Student: Which surface of the target does this binder cover?

Tutor: The target is nucleoid-associated protein GDI3467/Gdia_2910 from Gluconacetobacter diazotrophicus. The 70-residue minibinder lies along a methionine-rich face of its N-terminal helix and reaches a later helix and the hydrophobic tail. Every structure and outcome here reflects a computed view of the interface rather than a laboratory measurement.

Student: The target sequence is: MKNLAGLMKQATQMQARMEEMQSKLEGMTIEGSAGAGMVHVTLNGKGDMKAVKIDPKLADPAEMEMLQDLIVAACADARKLLDERASEEMKKVTGGMNLPAGLKFPF

The starting binder, our first reference, is: SRYELIIAVFKAAQQLLRELEVSKLSEKKRDEIEDDAEHIFNSVVFIPEAGVQEALDRLKSYIEIARASN

Predicted starting complex, target first:
Amino acid sequence: MKNLAGLMKQATQMQARMEEMQSKLEGMTIEGSAGAGMVHVTLNGKGDMKAVKIDPKLADPAEMEMLQDLIVAACADARKLLDERASEEMKKVTGGMNLPAGLKFPF
Amino acid sequence: SRYELIIAVFKAAQQLLRELEVSKLSEKKRDEIEDDAEHIFNSVVFIPEAGVQEALDRLKSYIEIARASN
């Protein structure tokens, strides 16, 4: 039997650090924007939308397509910022290592 | 989310190690499972969500194997 007690300790420590990281992220609010600030979207750390602020200039039927596009863009911006914060927190948990996009391991 | 799956992987790994401790598996079989679990530990935070799900499923399968040995 290899170092079972050591492996159990490592698993317990990493689980606790990951749960702490997840709790920290869930308590965050992230704001994305689009259209030079004409639309702001606020997400929480889970990615739930909590607020939208829209410039009144976009409250015109003639501006409907622009409003729709800017909402999509502001949501995408907020998601990007959330992912960046989650990556920063993961680096703290893993000692700063970065995961290459799309890498698969043979398991 | 991927992070929730990673946490589930660490929880499953802990359960597996507890099950192996009391299992009736041969030393060779326990060592093989422990080696794979250690590899999963060291890799899971670096792989995409689908790989994390595969790792979780594999750990759950090992838990069943260890339990069945009793």
């Amino acid at each position: 039997m290899k170092n079972l007690a050591g492996l159990m300790k490592q698993a317990t420590q990493m689980q606790a650090r990951m749960e702490e990281m997840q709790s920290k992220l869930e308590g965050m609010t992230i704001e994305g924007s689009a259209g030079a600030g004409m639309v702001h979207v606020t997400l929480n750390g889970k990615g739930d939308m909590k607020a939208v602020k829209i410039d009144p200039k976009l409250a015109d039927p003639a501006e409907m397509e622009m409003l729709q596009d800017l909402i999509v863009a502001a949501c995408a911006d907020a998601r990007k910022l959330l992912d960046e914060r989650a990556s920063e927190e993961m680096k703290k948990v893993t000692g700063g290592m970065n995961l290459p996009a799309g890498l698969k391991f043979p398991f | 989310s991927r992070y929730e799956l990673i946490i589930a992987v660490f929880k499953a790994a802990q359960q597996l190690l507890r099950e192996l401790e009391v299992s009736k598996l041969s030393e060779k079989k326990r060592d093989e499972i422990e080696d794979d679990a250690e590899h999963i530990f060291n890799s899971v935070v670096f792989i995409p969500e689908a790989g994390v799900q595969e790792a979780l499923d594999r750990l759950k399968s090992y838990i069943e194997i260890a339990r069945a040995s009793n």

Do glutamine in place of binder Val45 and tryptophan in place of Arg58 bring stronger predicted binding?

Tutor: No, predicted binding weakens. Val45 rests against target Met90 and Thr94, Arg58 has no lasting contact, and the variant cannot be placed reliably. A polar amide may suit that patch poorly, though neither replacement is tested alone.

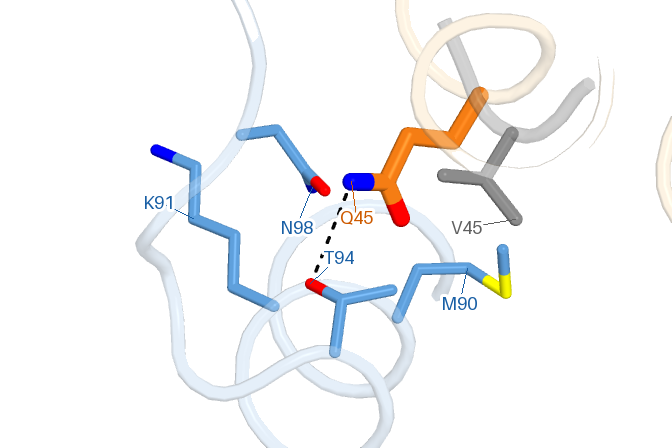
Glutamine (orange) in place of binder Val45 (gray), with target Met90, Lys91, Thr94 and Asn98 in blue. The close-ups each come from a single predicted structure, whose polar contacts are dashed; a bond that most other predictions lack is treated as absent in the text.

Student: Do tyrosine in place of Phe10 and isoleucine in place of Glu34 disrupt the binder's association?

Tutor: No, modelled association improves, and this variant becomes the reference. Tyr10 keeps the ring's contacts with target Met14, Gln15 and Met18, while position 34 moves from target Met1 to Leu4, a plausible partner for a hydrophobic side chain. Either replacement could contribute.

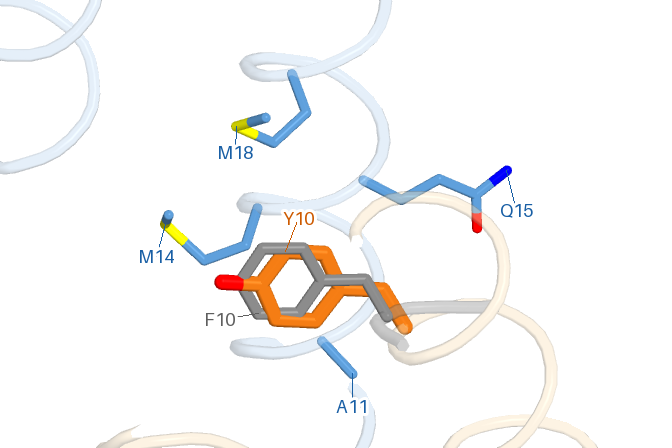
Tyrosine in place of binder Phe10, with target Ala11, Met14, Gln15 and Met18.

Student: With valine in place of Glu38 and tryptophan in place of Phe41, is binding stronger or weaker?

Tutor: Neither; it is predicted to be about equal. Position 38 still meets target Leu7. Trp41 keeps Leu7 but gives up target Gln10, Ala11 and Met14. New contacts with target Phe107 elsewhere may compensate.

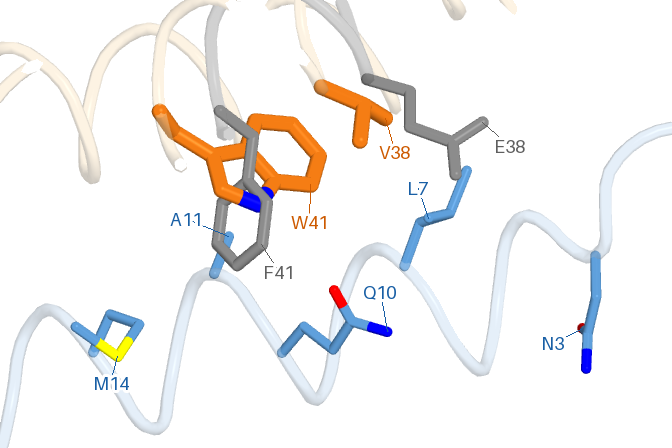
Tryptophan and valine in place of binder Phe41 and Glu38, with target Leu7, Gln10, Ala11 and Met14.

Student: Do phenylalanine in place of Tyr10, threonine in place of Phe41 and serine in place of Phe46 strengthen binding?

Tutor: No, predicted binding weakens greatly. The binder shifts, Phe10 loses target Gln15, Thr41 finds no stable partner, and Ser46 leaves target Met97 and Pro100. With three aromatic residues changed together, this comparison cannot assign the blame.

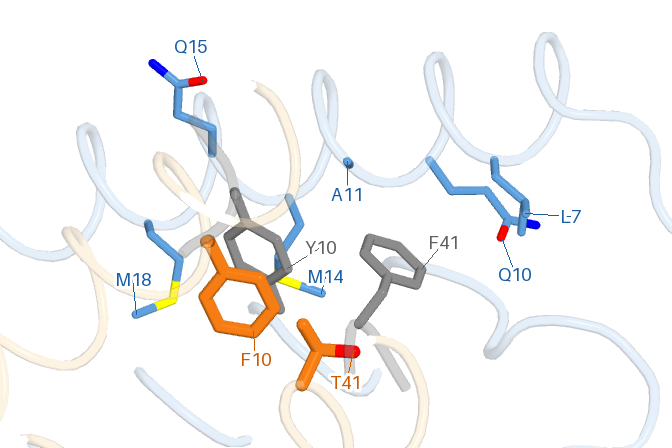
Phenylalanine and threonine in place of binder Tyr10 and Phe41, with target Leu7, Met14, Gln15 and Met18.

Student: Is association disrupted by lysine in place of Arg2, valine in place of Ile7 and tyrosine in place of Gln14?

Tutor: Yes, severely in the prediction, which finds no dependable arrangement. In the reference, Arg2 touches target Pro106, Ile7 meets target Met18, Glu19 and Gln22, and Gln14 hydrogen-bonds to target Thr12 and Gln15. Valine's shorter reach and the loss of glutamine's amide are both plausible costs.

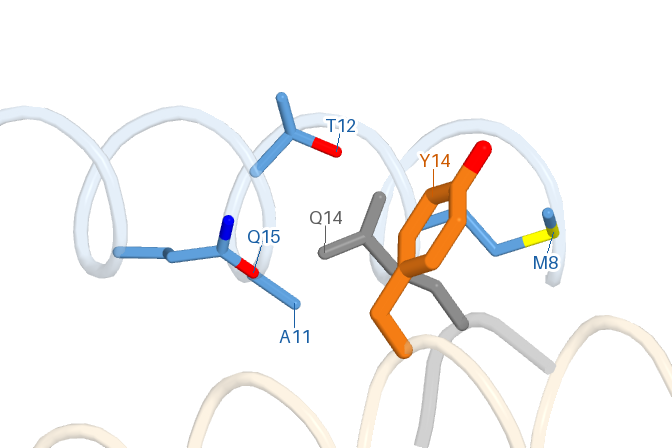
Tyrosine in place of binder Gln14, with target Met8, Ala11, Thr12 and Gln15.

Student: Stronger or weaker with asparagine in place of Tyr3, phenylalanine in place of Val45 and alanine in place of Phe46?

Tutor: Neither; computed binding is about the same, with the binder repositioned. Asn3 trades tyrosine's broad hydrophobic contacts for target Met18 and a hydrogen bond to Gln22. Phe45 adds target Met14, Met18 and Met90, while Ala46 moves to target Leu99 and Phe105. Gains and losses seem to balance.

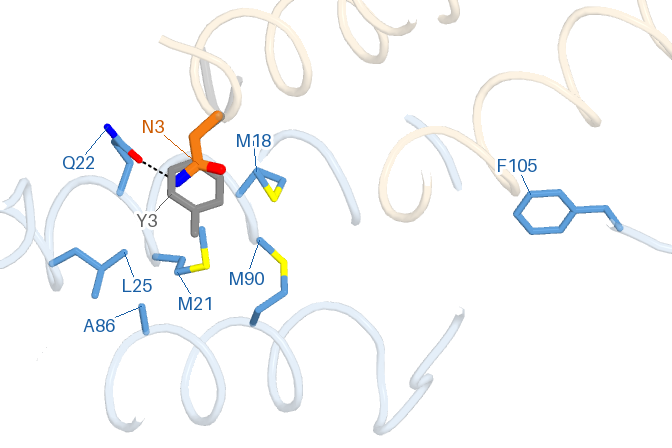
Asparagine in place of binder Tyr3, with target Met18, Met21, Gln22 and Met90.

Student: Do tryptophan in place of Leu17 and serine in place of Val45 give stronger binding than the reference?

Tutor: No, expected binding is far weaker, and the binder's placement becomes uncertain. Leu17 nestles among target Leu4, Leu7 and Met8, where tryptophan may be too bulky. Serine also removes nonpolar surface that Val45 offers target Thr94.

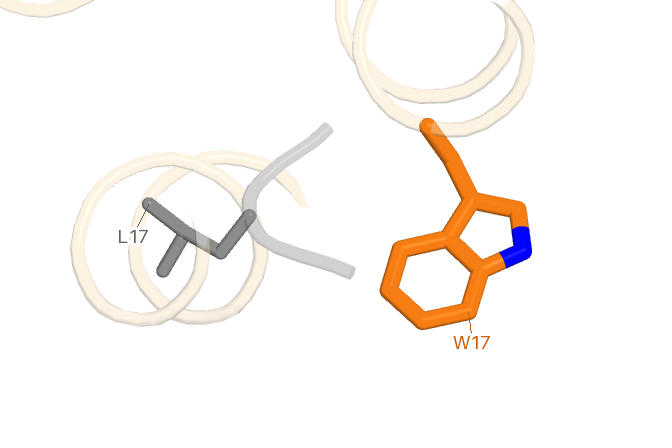
Tryptophan in place of binder Leu17, with the old binder laid onto the new pose.

Student: Do lysine in place of Ile7 and phenylalanine in place of Glu38 disrupt association?

Tutor: Yes, modelled association suffers badly, with no trustworthy complex. Lysine might seem a match for target Glu19, but Ile7 also covers target Met18, where a charge is probably unwelcome. The new ring at position 38, whose glutamate meets target Leu7, could also be responsible.

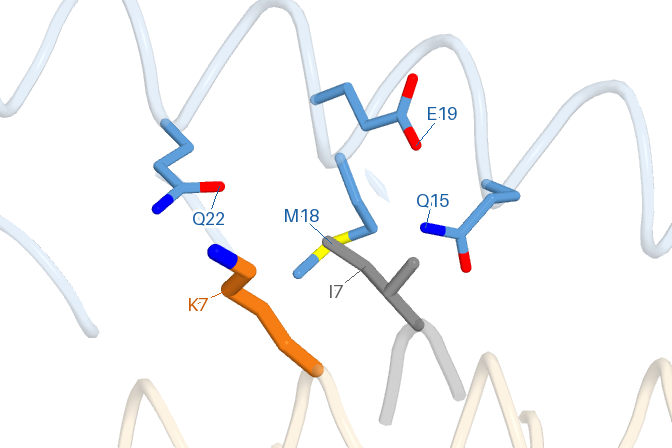
Lysine in place of binder Ile7, with target Gln15, Met18, Glu19 and Gln22.

Student: Which word fits glutamate in place of Gln14 with arginine in place of Glu54: stronger or weaker?

Tutor: Weaker, by prediction. Glu14 keeps the hydrogen bond to target Thr12 but loses the one to Gln15, along with its packing against Met8, Ala11 and Thr12. Arg54 only grazes target Phe107. This suggests position 14 prefers a neutral amide, which can donate hydrogen bonds as well as accept them.

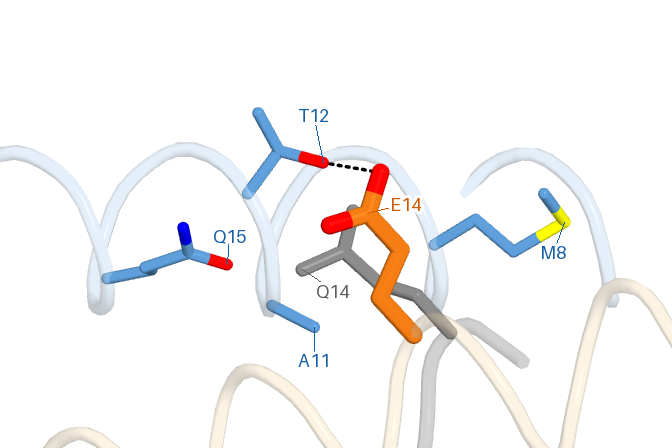
Glutamate in place of binder Gln14, with target Met8, Ala11, Thr12 and Gln15.

Student: Does binding strengthen with tryptophan in place of Glu38 and histidine in place of Val45?

Tutor: No, predicted binding falls sharply. The old side chains meet target Leu7 and Thr94 respectively, and the new ones cannot be located reliably. Either bulk at position 38 or polarity at position 45 would fit the earlier losses.

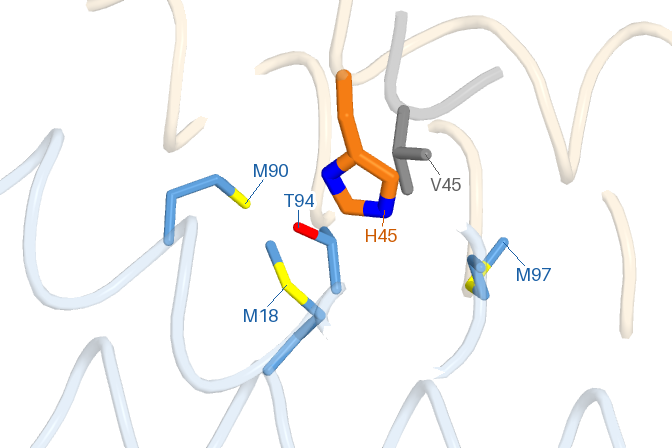
Histidine in place of binder Val45, with target Met18, Met90, Thr94 and Met97.

Student: Do histidine in place of Glu4, phenylalanine in place of Leu17 and leucine in place of Pro48 disrupt association?

Tutor: No, computed association is essentially unaffected. Phe17 keeps target Leu4, Leu7 and Met8, and Leu48 keeps target Leu103. His4 removes a negative charge near target Glu26, but binder Lys11 loses its salt bridge to target Glu19, perhaps cancelling any benefit.

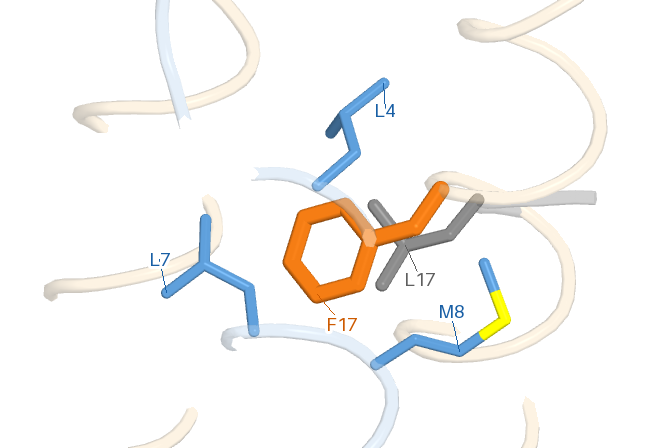
Phenylalanine in place of binder Leu17, with target Leu4, Leu7 and Met8.

Student: Is binding stronger or weaker with just threonine in place of Phe41 and serine in place of Phe46?

Tutor: Neither; the predictions are about level. Thr41 retains only target Leu7, and Ser46 only target Pro100. The same pair fares far worse alongside phenylalanine in place of Tyr10, so tyrosine's hydroxyl appears important, at least in that setting.

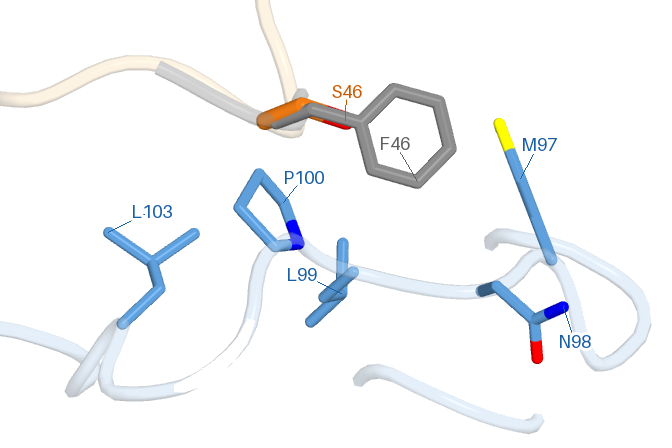
Serine in place of binder Phe46, with target Met97, Leu99, Pro100 and Leu103.

Student: Do tyrosine in place of Ile7 and leucine in place of Phe46 bring stronger binding?

Tutor: No, modelled binding is much weaker, without a credible placement. Position 46, beside target Met97 and Pro100, accepts alanine and serine in other variants, so suspicion falls on Tyr7. Its ring may not fit isoleucine's space against target Met18, Glu19 and Gln22.

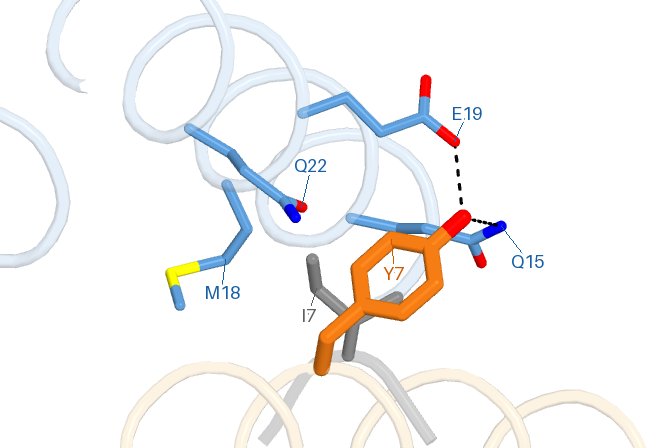
Tyrosine in place of binder Ile7, with target Gln15, Met18, Glu19 and Gln22.

Student: Do alanine in place of Phe46 and leucine in place of Ile47 disturb association?

Tutor: No, predicted association stays about the same. Ala46 exchanges target Met97 and Pro100 for Leu99 and Leu103, and position 47 merely brushes the target's tail either way. That loop seems able to settle against different side chains.

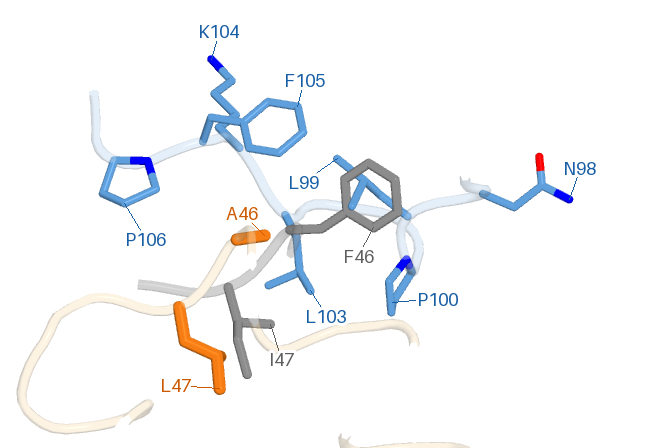
Alanine and leucine in place of binder Phe46 and Ile47, with target Leu99, Pro100, Leu103 and Pro106.

Student: Stronger or weaker for asparagine in place of Tyr3 with threonine in place of Phe41?

Tutor: Stronger in the prediction, making this the reference. Asn3 again gives up broad packing to touch target Met18 and hydrogen-bond to Gln22. Thr41 keeps target Leu7, and binder Asn42 gains a hydrogen bond to target Gln10. These polar contacts may help, but each replacement also appears in a variant with no gain, so context seems to matter.

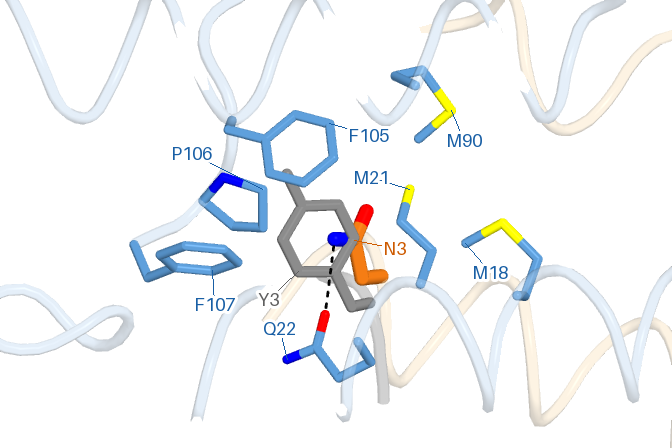
Asparagine in place of binder Tyr3, with target Met18, Met21, Gln22 and Phe105.

Student: Do phenylalanine in place of Tyr10, threonine in place of Ser43 and leucine in place of Ile47 improve on this reference?

Tutor: No, computed binding weakens. Thr43 and Leu47 engage the target's tail, which their predecessors do not hold, and Phe10 keeps tyrosine's partners. However, binder Asn3 loses target Met18 and Gln22, and binder Thr41 loses target Leu7, which may outweigh the gains.

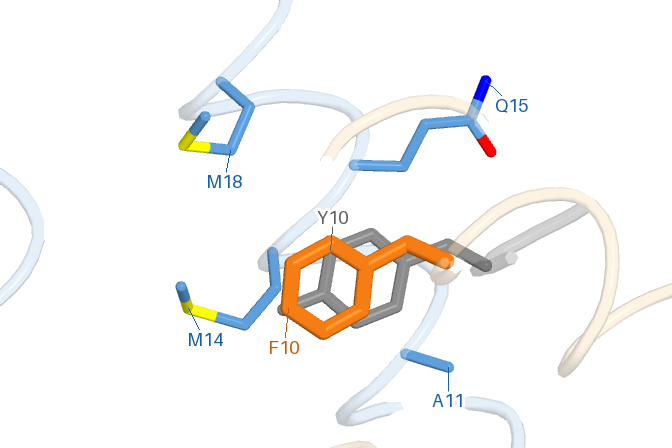
Phenylalanine in place of binder Tyr10, with target Ala11, Met14, Gln15 and Met18.

Student: Is association disrupted with only phenylalanine in place of Tyr10 and threonine in place of Ser43?

Tutor: Yes, modelled association declines here too, so the loss does not require Leu47. Thr43 gains target Leu103 and Phe105, while binder Thr41 and Phe46 lose contacts. The missing hydroxyl is a suspect, but Phe10 still packs against the target helix, so its own contacts do not explain the result.

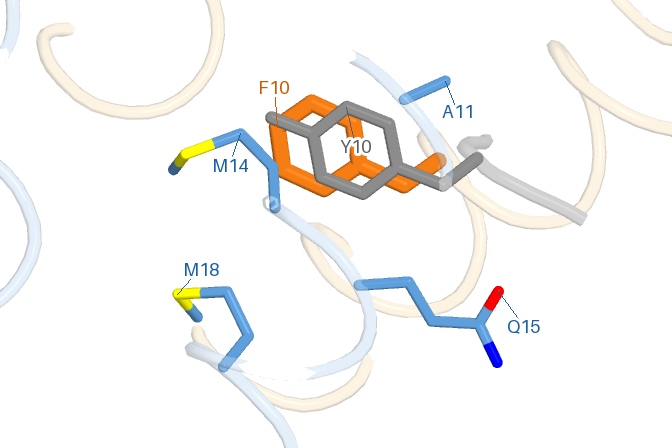
Phenylalanine in place of binder Tyr10, beside target Ala11, Met14, Gln15 and Met18.

Student: Stronger or weaker with isoleucine in place of Arg18, phenylalanine in place of Ile34 and threonine in place of Ser43?

Tutor: Stronger, as predicted, and all three are kept. Where Ile34 only skims the target, Phe34 lies against its Met1, Lys2, Asn3, Leu4 and Leu7. Thr43 gains target Pro100, and position 18 still hardly reaches target Met8. The ring's broad coverage is the likeliest contributor, though no variant isolates it.

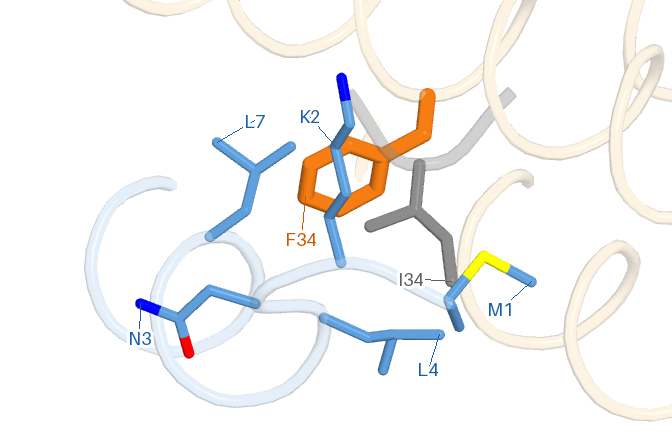
Phenylalanine in place of binder Ile34, with target Met1, Lys2, Asn3, Leu4 and Leu7.

Student: Which design is best overall?

Tutor: That last variant, whose predicted interface ranks far above the start and is moderately confident. It differs from the start by Asn3, Tyr10, Ile18, Phe34, Thr41 and Thr43: SRNELIIAVYKAAQQLLIELEVSKLSEKKRDEIFDDAEHITNTVVFIPEAGVQEALDRLKSYIEIARASN

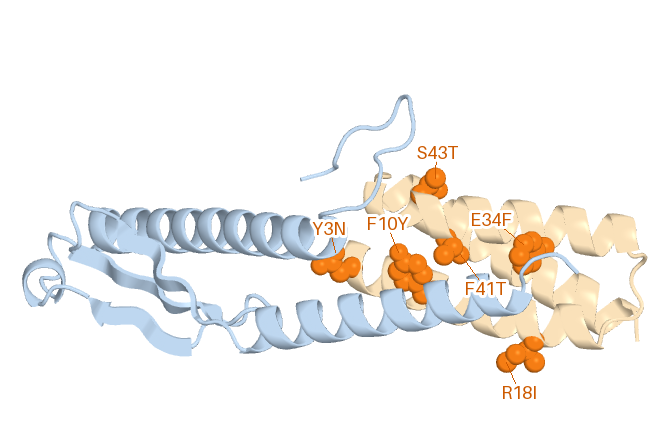
The final complex, with the target pale blue, the binder pale orange and side chains that differ from the start as orange spheres.

Student: What does this target want from a binder?

Tutor: The predictions favor a close fit along the target's N-terminal helix. On the binder, that means isoleucine at 7, tyrosine over phenylalanine at 10, a neutral hydrogen-bonding glutamine at 14, and leucine or phenylalanine at 17. They also favor an aromatic ring at 34 against the target's N-terminus, asparagine at 3 together with threonine at 41, and a nonpolar residue at 45 beside target Thr94. Binder positions 46 to 48, facing the tail, are more forgiving.

They disfavor variants with a polar residue at 45, a replacement at 7 or 14, tryptophan at 17 or a large ring at 38. Because the replacements come in groups, most of these single-position preferences remain inferences.